# Designing a minibinder against Clostridium sigma-70

A helical surface rich in charged and polar side chains poses an awkward chemical problem. A binder has to cover the scattered nonpolar patches while compensating any polar group it takes out of water. Here that surface belongs to RNA polymerase subunit sigma-70 from Clostridium, and the binder is a helical protein of 79 residues.

The target sequence, which may be a single domain: MGEIKNKFELYRERKCKIANKKIEIESLILSGIKQNDSRIESLRLEIIELENENKRIDNILTLLPEKEYKVVKLVLIDGKDKKKVAGEIDRTERQINRILNNAAKKIIL

The starting binder: METKEEKQERRKKEALRIIHKMTKERNKVKGVLFEILDREFELLRKIKAGKVTDEDLKELEKDYRKLKRMNKEWKKKNQ

Predicted starting complex, target first:
Amino acid sequence: MGEIKNKFELYRERKCKIANKKIEIESLILSGIKQNDSRIESLRLEIIELENENKRIDNILTLLPEKEYKVVKLVLIDGKDKKKVAGEIDRTERQINRILNNAAKKIIL
Amino acid sequence: METKEEKQERRKKEALRIIHKMTKERNKVKGVLFEILDREFELLRKIKAGKVTDEDLKELEKDYRKLKRMNKEWKKKNQ
Repeated sequence: MGEIKNKFELYRERKCKIANKKIEIESLILSGIKQNDSRIESLRLEIIELENENKRIDNILTLLPEKEYKVVKLVLIDGKDKKKVAGEIDRTERQINRILNNAAKKIIL
Repeated sequence: METKEEKQERRKKEALRIIHKMTKERNKVKGVLFEILDREFELLRKIKAGKVTDEDLKELEKDYRKLKRMNKEWKKKNQ
């Protein structure tokens, strides 16, 4: 579980960088910078690289049962506290841990 | 009194200013609130459509302050 948690922390960081770079591109365009400007092209290439690094995890996520995906998203991707997530979906923290462990067995990173 | 177009241009400039500050803040930290990012994308769409309100700017400033608070807490916890 700890190793999987660390890999999802990197996944989260890359998703954040992707979103931040997309925001930067849109901000530059709205400020009048041309679509083919070297800064924008560099940001697009960085986004592609980050998306490729996240590809395997993205593919695995599409294969999870809906219940497992929901918990994985809230805890491992969104970074929410397990106790708060348990309250949100009417489960105990032990049930959350069980669901995460089952999902981790399917996520062969 | 500002024209409708001047009002939207002022709001656009202020929104982009705050968004650039939030981008800098996120580049310094590993912790992220994706809800804030979603609201920033929605605001960018409103900027493009010329439909930014003063309430949108107030909410964006609140998001920026929350991001700064998170970064300060993250640094103390992980330094």

All structures and outcomes here come from computation, and none has been measured in the laboratory.

The binder starts with its first two helices and their connecting loop against the target. The loop sits by target E13 and C16, the middle of the interface covers target A19, N20 and I23, and several binder side chains gather around target L30 at the far end. Each variant is made from the current lead, initially the starting binder, and compared with it.

## L44I

The edit L44I, in binder helix 2, leaves the ranking about the same and is not kept. Leucine lies against target I23 and L30. Isoleucine keeps the first contact and swaps the second for target E26, which also gains a salt bridge with binder K48. The gains and the loss may roughly cancel.

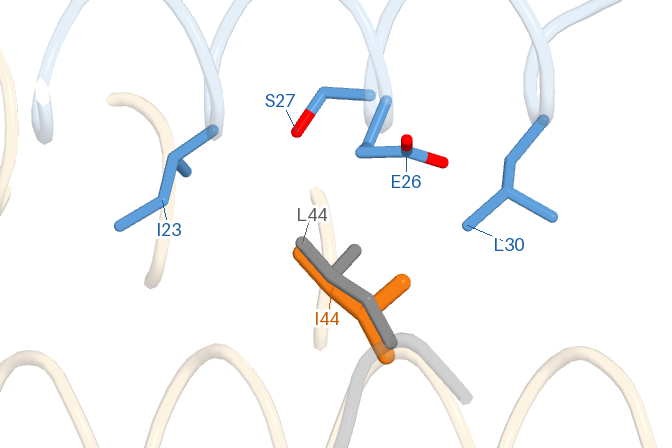
L44I beside target I23, E26, S27 and L30, with the old side chain gray, the new one orange and target residues blue. Each close-up shows one of several predicted models, with close polar atoms joined by dashes; a bond that most other predictions lack is treated as absent in the text.

## F41G

With F41G, also in helix 2, the variant ranks far lower. The phenylalanine covers target A19, K22 and I23, and with glycine the binder cannot be placed reliably. Losing that nonpolar cover is a likely cause, and glycine may also loosen the helix.

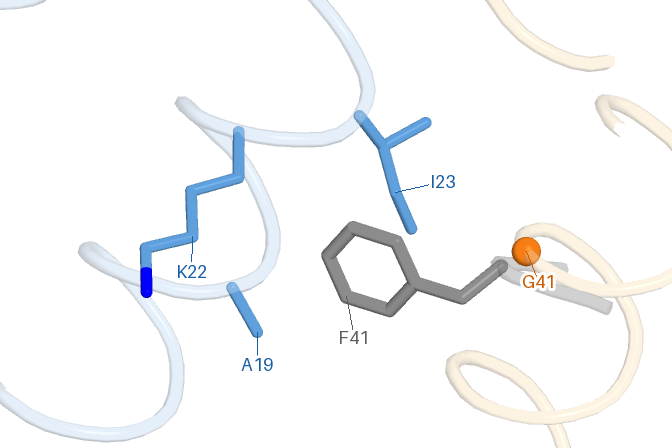
F41G with target A19, K22 and I23.

## V32L

The loop edit V32L ranks lower. Valine rests on target C16, whereas the leucine variant has no dependable docked position. A longer side chain may fit this corner poorly, though there are no new contacts to check that against.

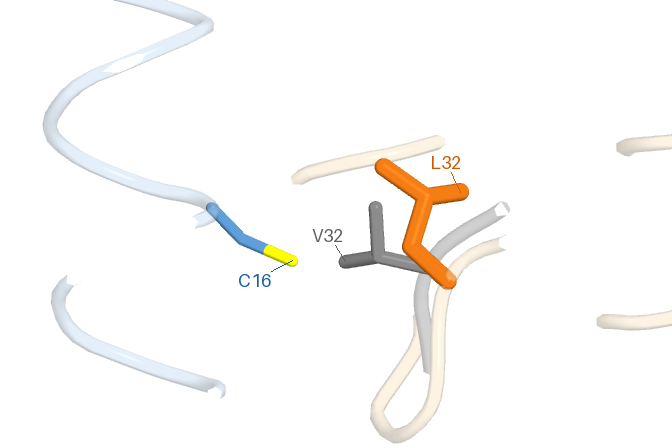
V32L next to target C16.

## T23V

In helix 1, T23V ranks higher and becomes the current lead. Threonine touches only target N20. Valine keeps that contact, reaches target E24 and makes a backbone hydrogen bond to target N20, while binder L44 picks up target S27. Exchanging a hydroxyl for a methyl preserves the branched shape and probably makes the side chain easier to bury.

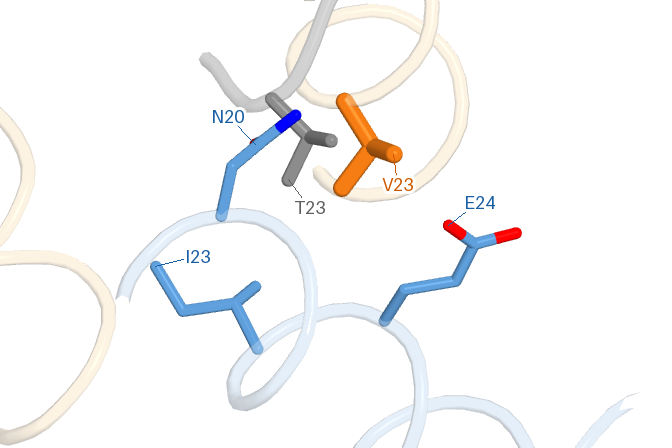
T23V with target N20, I23 and E24.

## R26F

The variant with R26F, in helix 1, ranks far lower. Arginine both lies against target N20 and hydrogen-bonds to it. Phenylalanine keeps only the packing, and binder L37 adds a contact with the same asparagine. In this background, surrounding a polar amide with hydrocarbon while removing one of its partners may be costly.

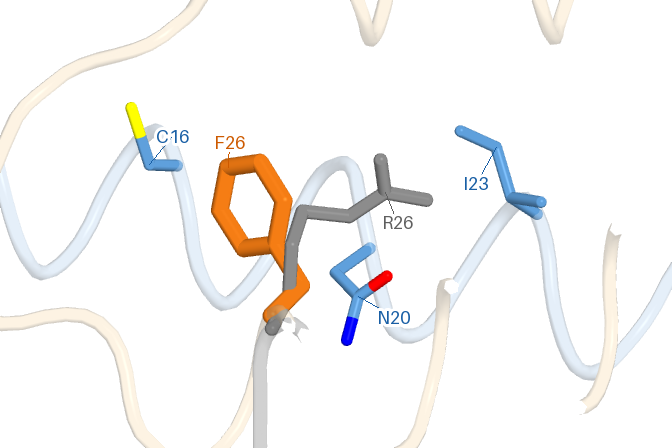
R26F with target C16, N20 and I23.

## L16F

Placing a ring in helix 1 with L16F sends the ranking far lower. Both side chains meet target S27 and L30, so the contacts alone do not explain the drop. Perhaps the larger, rigid ring fits the space less well.

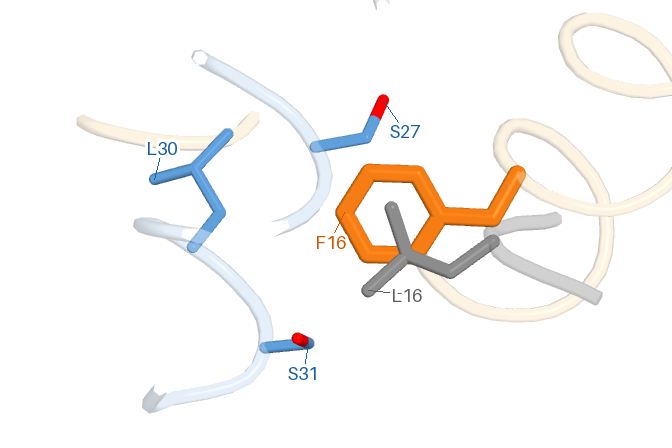
L16F facing target S27, L30 and S31.

## F34Q

F34Q, at the start of helix 2, ranks about level with the current lead and is not adopted. Phenylalanine touches target R12, K15 and C16, while glutamine holds no lasting contact. Elsewhere, binder L16 gains target S31. Despite its several neighbours, this ring appears dispensable.

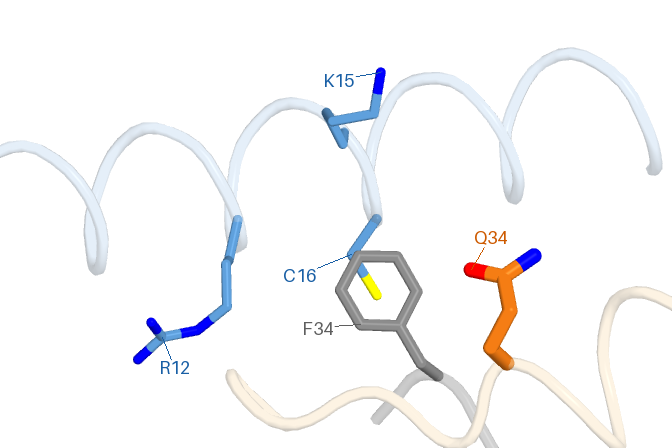
F34Q near target R12, K15 and C16.

## K12H

The helix 1 edit K12H ranks lower. Lysine lies along target L30 and hydrogen-bonds to its backbone, and histidine sustains neither interaction. The shorter side chain probably lacks the reach.

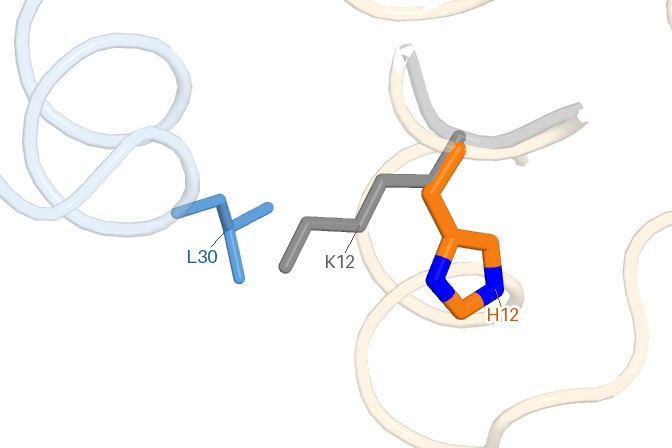
K12H beside target L30.

## L37Q and N71G

Together, L37Q in helix 2 and N71G in helix 3 rank higher, and both join T23V in the current lead. Leucine touches target A19 and I23. Glutamine retains the latter contact and hydrogen-bonds to the backbone of target C16, while binder V23 now also meets target I23. Binder position 71 has no persistent target contact before or after. The new hydrogen bond is a plausible explanation, but neither edit is tested alone.

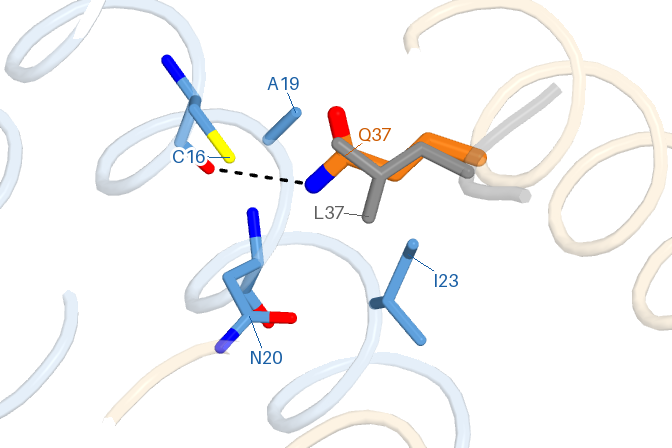
L37Q among target C16, A19, N20 and I23.

## V23I

V23I makes little difference to the ranking, so valine stays in helix 1. Isoleucine reproduces the backbone hydrogen bond to target N20 and the packing against target N20, I23 and E24. There seems to be room for the extra carbon, but no reward for it.

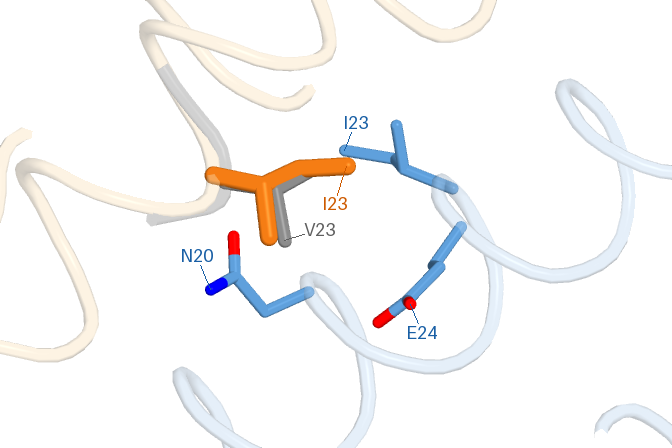
V23I with target N20, I23 and E24.

## V23T and Q37L

Restoring two starting residues with V23T and Q37L gives a variant that ranks far lower. Threonine only grazes target I23, giving up valine's contacts with target N20 and E24. Leucine sits against target C16 and A19, without glutamine's hydrogen bond or its contact with target I23. Binder G71 is still present, so it cannot sustain the ranking alone, but the loss cannot be divided between the two reversions.

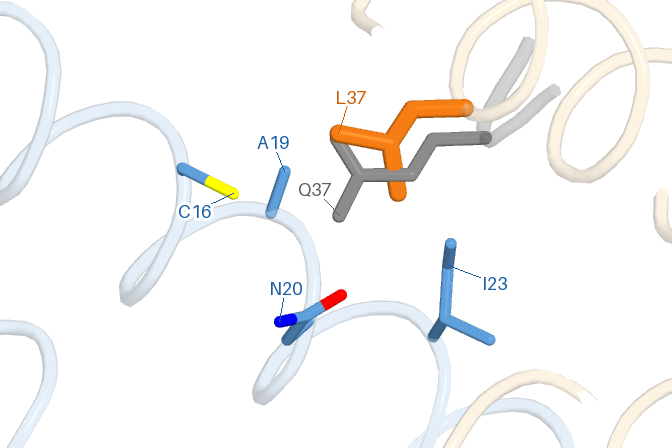
Q37L among target C16, A19, N20 and I23.

## L16K

With L16K in helix 1, the design ranks far lower. Leucine's packing against target S27 and L30 gives way to an uncertain placement of the binder. Taken with L16F, this suggests that the position needs both nonpolar character and something close to leucine's shape.

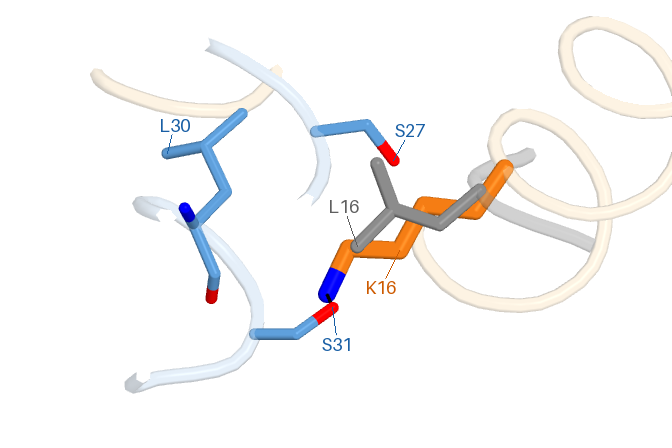
L16K facing target S27, L30 and S31.

## K30R

The loop edit K30R ranks about the same and is left behind. Lysine simply touches target E13, whereas arginine forms a salt bridge with it. At the edge of an interface, competition from water may leave such a pair with little net benefit.

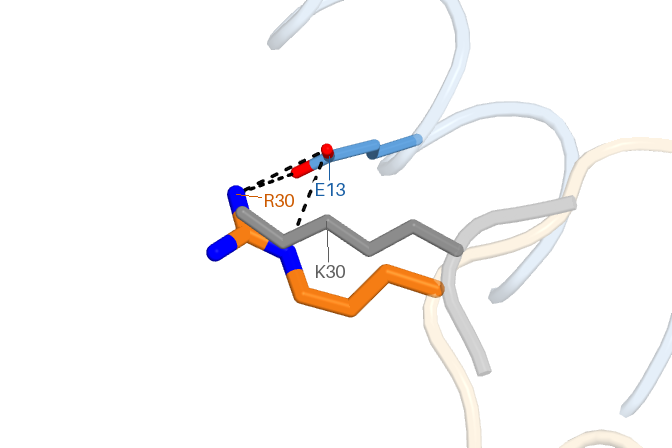
K30R next to target E13.

## R26F with Q37 and G71 present

Tried on the current lead, which now includes L37Q and N71G, R26F again ranks far lower. This time the complex is too uncertain to say what replaces arginine's hydrogen bond and packing with target N20. This background, too, seems to depend on the arginine.

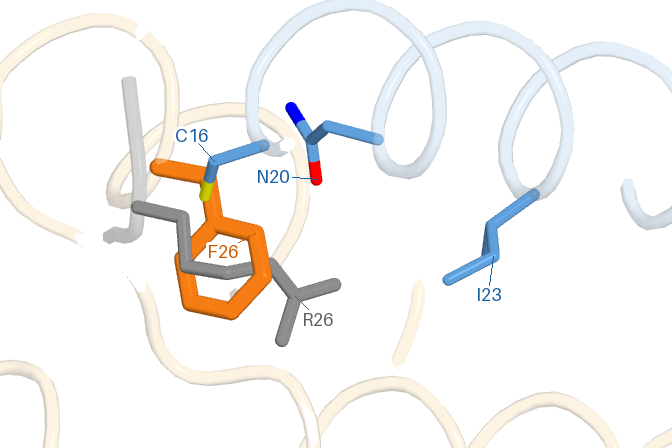
R26F near target C16, N20 and I23.

## F41H

Changing the helix 2 ring with F41H lowers the ranking. Of target A19, K22 and I23, histidine retains only I23. Binder H20 gains a hydrogen bond to target S27, but binder V23 loses touch with target I23. As with glycine, the result suggests that this patch favors a broad nonpolar cover.

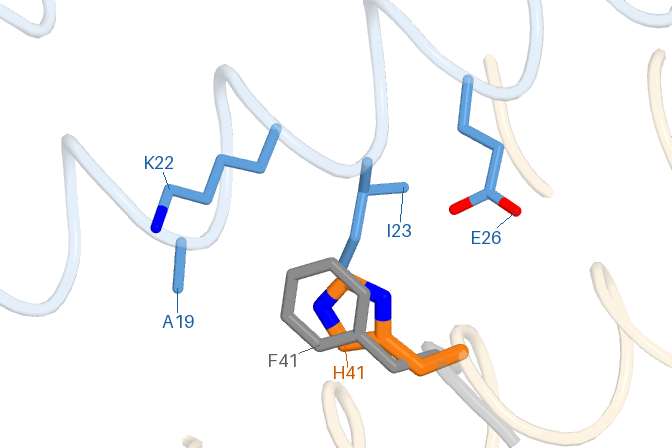
F41H with target A19, K22, I23 and E26.

## L33N

L33N, in the loop, ranks higher and is carried into the current lead. Neither residue makes sustained contact with the target, so the contacts offer no explanation. Asparagine may suit the loop's geometry or its exposure to water better than leucine does.

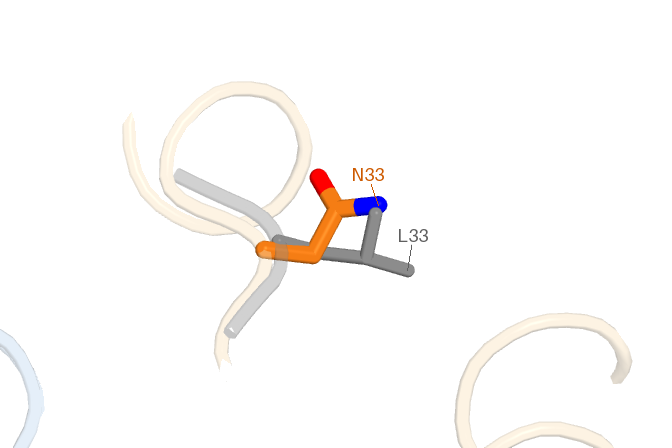
L33N, with no target residue close enough to be drawn.

## R26F with N33 present

On the lead carrying L33N, R26F ranks about the same, and arginine is retained. The ring gives up the hydrogen bond but lies against target C16 and N20. Binder Q37 gains packing with target C16, while binder V23 loses target I23. Only L33N separates this variant from the previous R26F variant, so the altered loop may help accommodate the ring or make the hydrogen bond less necessary.

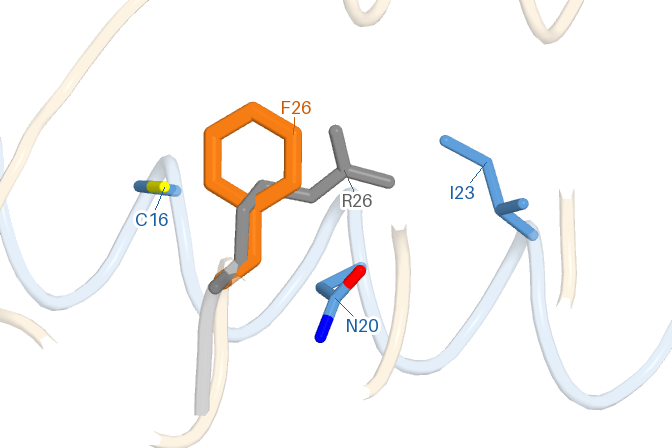
R26F alongside target C16, N20 and I23.

## The design with T23V, L33N, L37Q and N71G

The best design of the run: METKEEKQERRKKEALRIIHKMVKERNKVKGVNFEIQDREFELLRKIKAGKVTDEDLKELEKDYRKLKRMGKEWKKKNQ

With these four edits, it ranks far higher than the starting binder, and its interface is predicted with confidence.

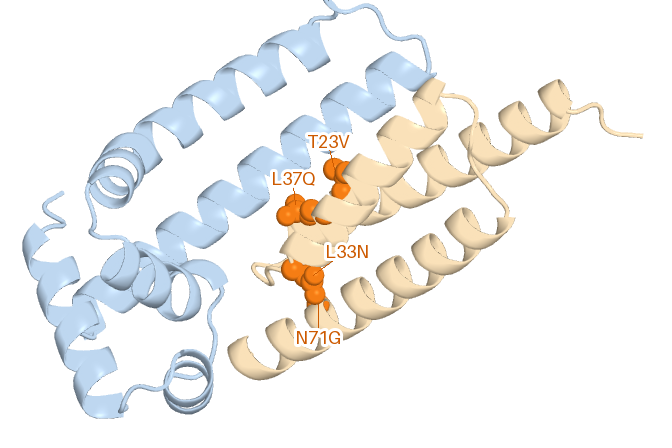
The whole final complex, with the target pale blue, the binder pale orange and the side chains that differ from the start as orange spheres.

## What this target wants from a binder

In the middle of the site, the predictions favor nonpolar packing combined with well-placed hydrogen bonds. Binder position 41 does best with phenylalanine over target A19, K22 and I23, and position 23 with valine or isoleucine against target N20, I23 and E24. Binder Q37, which reaches the backbone of target C16, is also favored, although its evidence comes only from paired edits. Binder R26 and N27 supply hydrogen bonds to target N20. Arginine is the safer choice at position 26, since phenylalanine matches it only once binder N33 is present.

Around target L30, the predictions favor leucine at binder position 16 and the long reach of lysine at 12. In the binder loop they favor compact valine at 32 and asparagine at 33, even though the latter has no stable target contact. Binder positions 30, 34 and 44 each tolerate the one alternative tried.

The edits to avoid, by these predictions, are glycine or histidine at binder position 41, phenylalanine or lysine at 16, histidine at 12, leucine at 32 and a return to threonine at 23.